# Shaping a minibinder around M104

M104, a methionine with a long, flexible, nonpolar side chain, sits near the end of a helix in our target, a predicted transcriptional regulator from Oscillospiraceae. Around it, hydrophobic residues mingle with charged ones.

Target sequence: MAFYKRIKDLREDSDKTQKEIADYLGTCYQYYAVYEKGKSEISFERAIMLADYYNVSLDYIAERTDNKMGMCPALSKEQSEFLNTYSRLSERDKRLISSLMNEMEQQK

The binder is an 87-residue helical protein that meets this site mainly through helices 1 and 4.

Starting binder: SVTETIKAALKGLILIAKRMFGEERARELREAVEDSLDDPNPSREQLRRDALKFLKLLLKYGREAGPEAARKARKAARVVMELFEED

Predicted structure:
Amino acid sequence: MAFYKRIKDLREDSDKTQKEIADYLGTCYQYYAVYEKGKSEISFERAIMLADYYNVSLDYIAERTDNKMGMCPALSKEQSEFLNTYSRLSERDKRLISSLMNEMEQQK
Amino acid sequence: SVTETIKAALKGLILIAKRMFGEERARELREAVEDSLDDPNPSREQLRRDALKFLKLLLKYGREAGPEAARKARKAARVVMELFEED
Repeated sequence: MAFYKRIKDLREDSDKTQKEIADYLGTCYQYYAVYEKGKSEISFERAIMLADYYNVSLDYIAERTDNKMGMCPALSKEQSEFLNTYSRLSERDKRLISSLMNEMEQQK
Repeated sequence: SVTETIKAALKGLILIAKRMFGEERARELREAVEDSLDDPNPSREQLRRDALKFLKLLLKYGREAGPEAARKARKAARVVMELFEED
């Protein structure tokens, strides 16, 4: 699987050319183009530079999350089971459960 | 249904107990109600028995964690038991 799919999407979404990104990284256009094709691995330093440039996390670039700001906590099995049950409740009962949980979670 | 509301309360309290009392105690709480939560249609009697086991543990862990946690556990117990009183 291509590790670098998202850097191409991020560049195109920002309306930037490959040359503009290569200039930012301090490399030539030809070297940058092979990163986008998956023909060469990007260095850790340059991955950090791209994360900073696009204001996204390294986890997003690495396809470890769909959240640009980083690893959103994946819902645990327990969280998913709760939400499944909660979503089927009446609005009255949803408010009862959410009120209970909010009160339990509050710090003084 | 009341059964689904009680299940939601118990599941929500397990999530909170994980943060308040840690993973091991949250697991013990889950185990107390596991049969009822895993059954799509538990009898009201089974659910009540499991919930009472759950609440006894929750109250114990609340007392051991301090007066604020004890108060929260007592409030949670009242809410859950009131759901069993609804028809």

Structures and outcomes here are computed, so even plausible binding effects remain predictions. Each design is compared with the baseline, the best design so far. Changes are always made in the binder.

## Design 1

Changing E to L at position 4, in helix 1, is predicted to improve binding. The glutamate forms a salt bridge with target R88, whereas leucine rests against target T85, R88 and L89. Binder A8 also gains contact with L89. Covering this patch, including the hydrocarbon part of the arginine, seems worth more than pairing charges. This becomes the baseline.

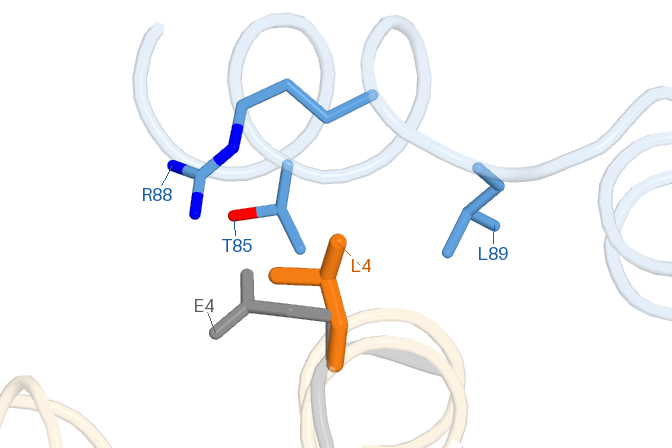
E to L at position 4 beside target T85, R88 and L89, with the old side chain gray, the new one orange and target residues blue. These views use one predicted model apiece and draw its polar contacts as dashes; the discussion ignores those that don't recur across predictions.

## Design 2

Two changes in helix 4, K to E at position 72 and K to M at position 75, are inferior by the score. Binder K72 hydrogen-bonds to the backbone of target M104 and Q106. Glutamate cannot donate such bonds and only lies against M104 and Q107. Methionine at 75 trades a salt bridge with target E103 for packing against L100 and E103. Either loss could matter, and the baseline stays.

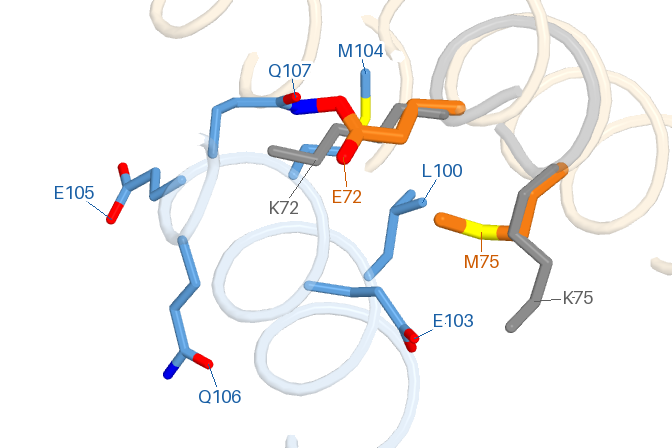
K to E at position 72 and K to M at position 75, with target L100 and E103 through Q107.

## Design 3

Combining A to E at position 73, L to K at position 83 and E to R at position 86 is predicted to impair binding greatly. In the baseline, these helix 4 residues respectively graze target M104, lean on L96 and pair with R92. The variant cannot be placed reliably on the target. Charges near hydrophobic residues, or an arginine facing another, might be responsible. None is kept.

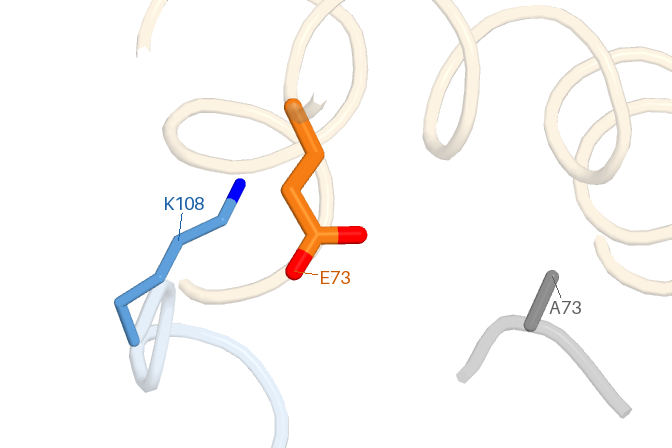
A to E at position 73 near target K108, with the variant laid onto the earlier design's pose.

## Design 4

On its own, A to Y at position 9 is far inferior by the score. This helix 1 alanine only brushes target I97 and L100. Tyrosine packs against both, but binder T5, L13 and L83 lose their packing with target D93, L100 and L96, respectively. The ring probably wedges the surfaces apart, so alanine stays.

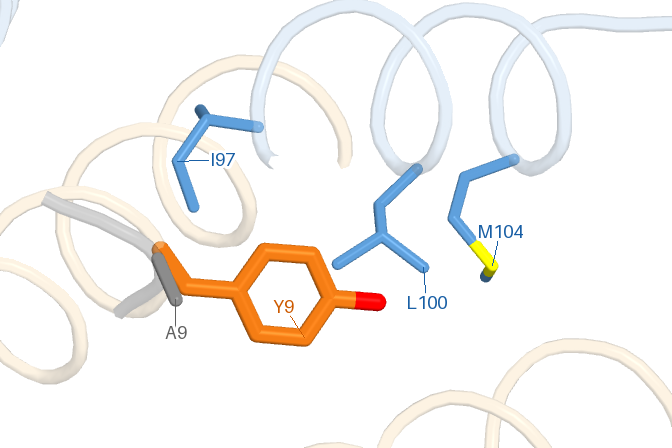
A to Y at position 9, with target I97, L100 and M104.

## Design 5

Pairing R to Q at position 19 with K to M at position 72 is predicted to impair binding severely. Glutamine in helix 1 gives up the salt bridge to target E105 and finds no lasting partner. Methionine touches target M104 and Q107 but cannot make lysine's backbone hydrogen bonds. Two polar anchors vanish together, leaving their shares uncertain. Both changes are dropped.

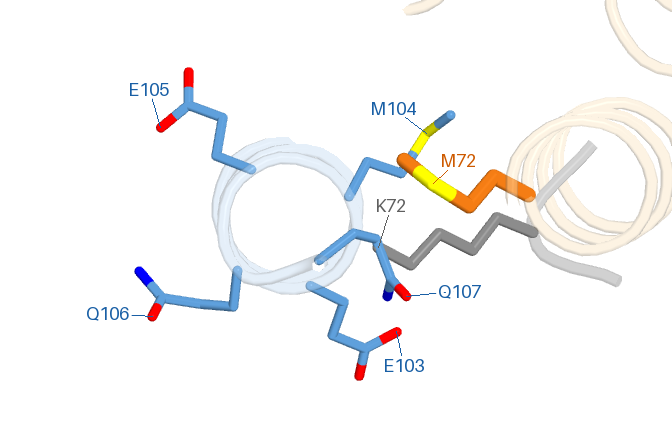
K to M at position 72, with target E103 through Q107.

## Design 6

With A to F at position 8 and R to Y at position 30, the design is much inferior by the score. Binder A8 normally nestles against target L89, while R30, in helix 2, pairs with target E81. No dependable arrangement of the complex emerges. Crowding by phenylalanine is a plausible but unproven cause. The baseline holds.

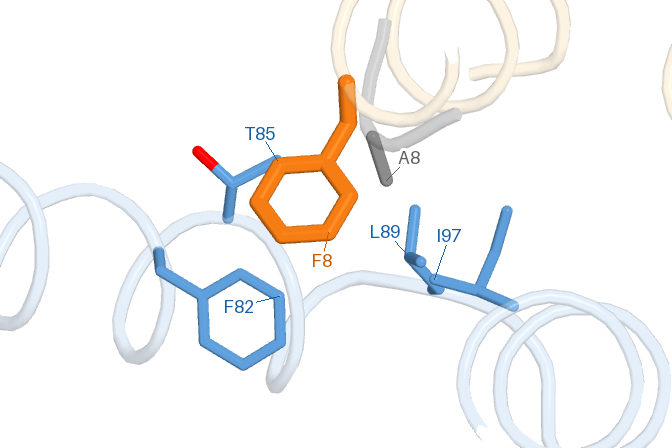
A to F at position 8, with target F82, T85, L89 and I97.

## Design 7

Three helix 1 changes, L to F at position 4, G to A at position 12 and R to K at position 19, are predicted to impair binding sharply. Phenylalanine meets the same target residues as leucine, and alanine presses on target F82 and M101, which glycine merely skims. Lysine loses the salt bridge to target E105. Binder T5 and I16 also lose contact with target I97 and E105, respectively, so added bulk may be displacing the helix. All three are discarded.

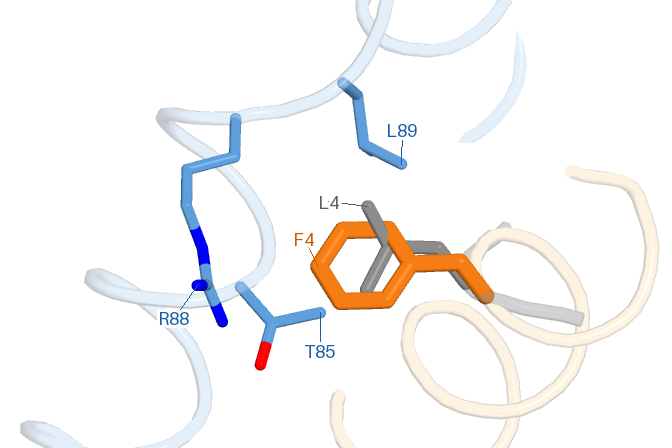
L to F at position 4, with target T85, R88 and L89.

## Design 8

Together, K to Q at position 11, E to D at position 68 and K to R at position 72 are superior by the score. Glutamine in helix 1 retains the hydrogen bond to target T85 and the contact with F82, and also touches E81. In helix 4, aspartate hydrogen-bonds to the backbone of target K108, which glutamate hardly reaches. Arginine preserves the backbone bonds to target M104 and Q106 and adds packing against Q106.

Elsewhere, binder A8 and M20 gain hydrophobic contacts, A76 and L83 lose theirs, and D38 comes near the like-charged target E81. Adding contacts while preserving hydrogen bonds may explain the net gain, though no single change can claim it. All three enter the baseline.

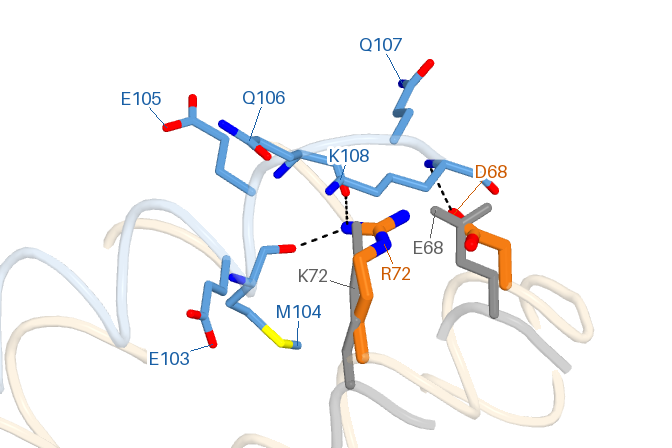
K to R at position 72 and E to D at position 68, with target E103 through K108.

## Design 9

The combination of I to H at position 16, R to K at position 19 and R to L at position 72 is predicted to impair binding. Binder I16, in helix 1, spans target M101, M104 and E105, but histidine retains only M104. Lysine keeps the E105 salt bridge this time, while leucine forfeits the backbone hydrogen bonds. Binder M20 and L58 also slip off M104. A looser hold on the target's helix end is a likely explanation, and the baseline is unchanged.

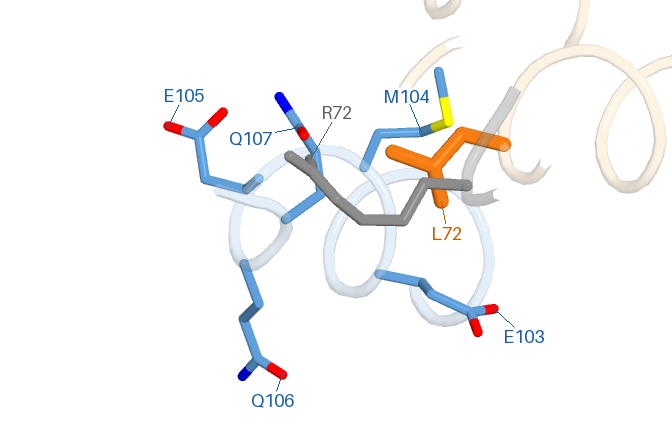
R to L at position 72, with target E103 through Q107.

## Design 10

Changing I to V at position 16 and D to N at position 87 is predicted to improve binding. The smaller valine still reaches target M101, M104 and E105, and binder R19 now packs against E105 as well as pairing with it. The binder's last residue has no stable target contact in either form. A closer fit or the removal of a negative charge could be helping. Both changes carry forward.

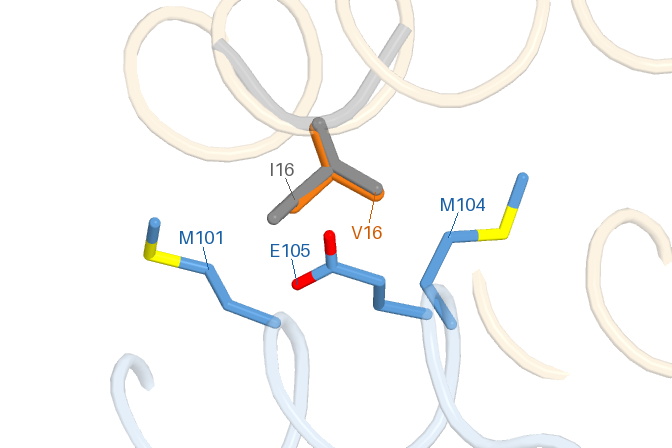
I to V at position 16, with target M101, M104 and E105.

## Design 11

Restoring three starting residues, with L to E at position 4, Q to K at position 11 and R to K at position 72, is far inferior by the score. Glutamate swaps leucine's broad packing for the salt bridge to target R88. Lysine at 11 loses touch with target E81, and lysine at 72 keeps its backbone bond to Q106 but not to M104. A new salt bridge from binder K18 to target E78 apparently cannot compensate. The baseline stands.

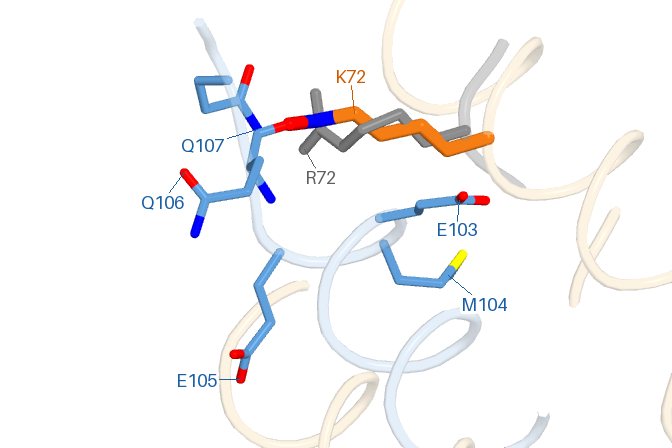
R to K at position 72, with target E103 through Q107.

## Design 12

A large predicted impairment of binding follows from K to T at position 7, Q to L at position 11 and R to Y at position 72. Threonine in helix 1 sits closer against target T85, but leucine cannot supply glutamine's hydrogen bond to that residue. Tyrosine bonds to the backbone of target L100 instead of M104 and Q106. New packing seems a poor substitute for the original hydrogen bonds, and the set is dropped.

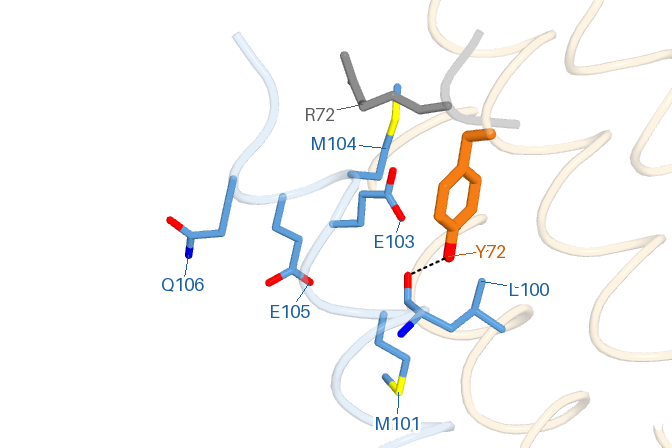
R to Y at position 72, with target L100, M101 and E103 through Q106.

## Design 13

Making K to F at position 7 and K to G at position 75 leaves the score about level. Phenylalanine, like lysine, scarcely meets target T85. Glycine removes the salt bridge to target E103, and binder R72 loses its bond to Q106. These two links appear dispensable here, unless phenylalanine offsets their loss in a way the contacts do not reveal. Neither change is adopted.

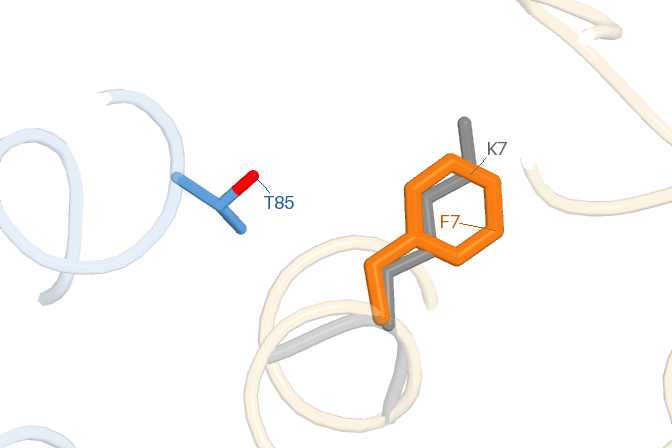
K to F at position 7, beside target T85.

## Design 14

Predicted binding is essentially unchanged by E to Q at position 86. The salt bridge from the end of helix 4 to target R92 disappears without replacement. Such peripheral pairs may add little because water solvates both charges well. The baseline keeps glutamate.

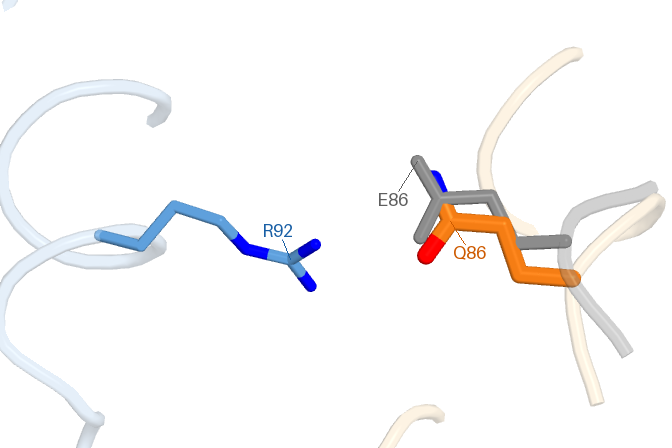
E to Q at position 86, beside target R92.

## Design 15

The single change V to E at position 16 is predicted to impair binding. Glutamate touches the same target residues, but brings a negative charge beside E105 and against two methionines. Binder F21 and L58 also lose contact with target M104. Repulsion and the cost of burying a charge probably both contribute, so valine stays.

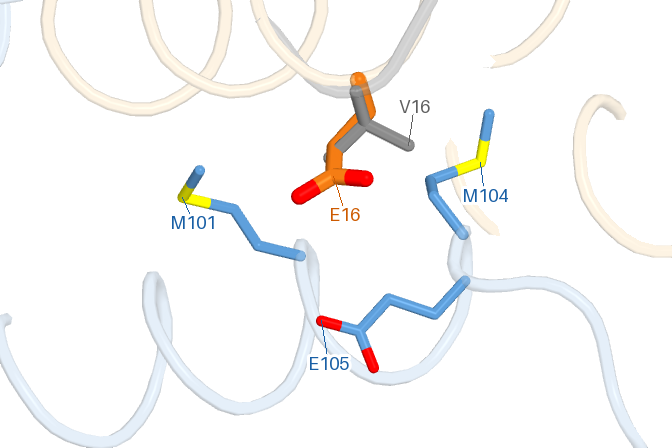
V to E at position 16, with target M101, M104 and E105.

## Design 16

The score is about the same after R to L at position 30. Leucine gives up the salt bridge to target E81 and only grazes E78, while binder D38 no longer sits near E81. Lost attraction and relieved repulsion may cancel. This also points toward position 8 as the likelier problem in design 6. Arginine is retained.

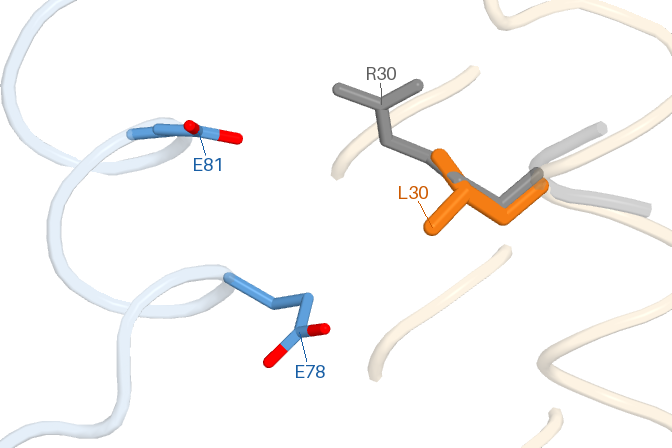
R to L at position 30, with target E78 and E81.

## What this target wants

Design 10 is the best overall, far superior to the start by the score and with a confidently modelled interface. It carries L4, Q11, V16, D68, R72 and N87.

Final binder: SVTLTIKAALQGLILVAKRMFGEERARELREAVEDSLDDPNPSREQLRRDALKFLKLLLKYGREAGPDAARRARKAARVVMELFEEN

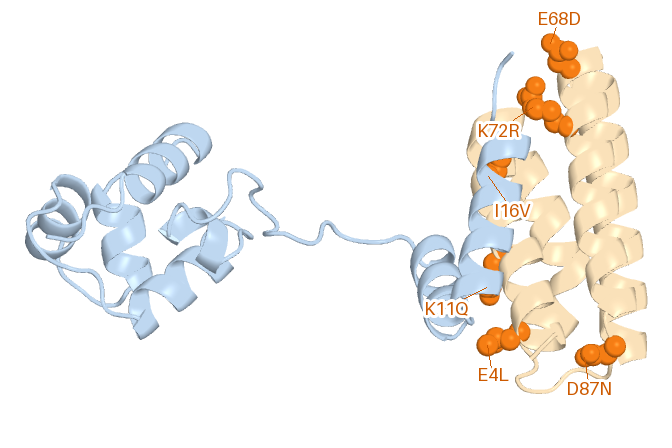
The whole final complex, with the target pale blue, the binder pale orange and side chains that differ from the start as orange spheres.

The predictions favor a close-fitting helix 1, with leucine at position 4 over target T85, R88 and L89, and a compact nonpolar residue at 16 against M101 and M104. Binder L13, M20, F21 and L58 complete the hydrophobic setting of M104. Small residues appear to suit position 9 and, less certainly, 8 and 12.

They also favor particular polar side chains, although these were changed only in combinations: glutamine at 11 bonding to target T85, arginine at 19 pairing with E105, and arginine at 72 donating hydrogen bonds to the backbone of M104 and Q106, accompanied by aspartate at 68. The salt bridges from positions 30, 75 and 86 look optional.

The modelled results argue against bulky rings where helix 1 lies close to the target, a negative charge at 16, and replacements at 72 that abandon the backbone at the end of the target's helix.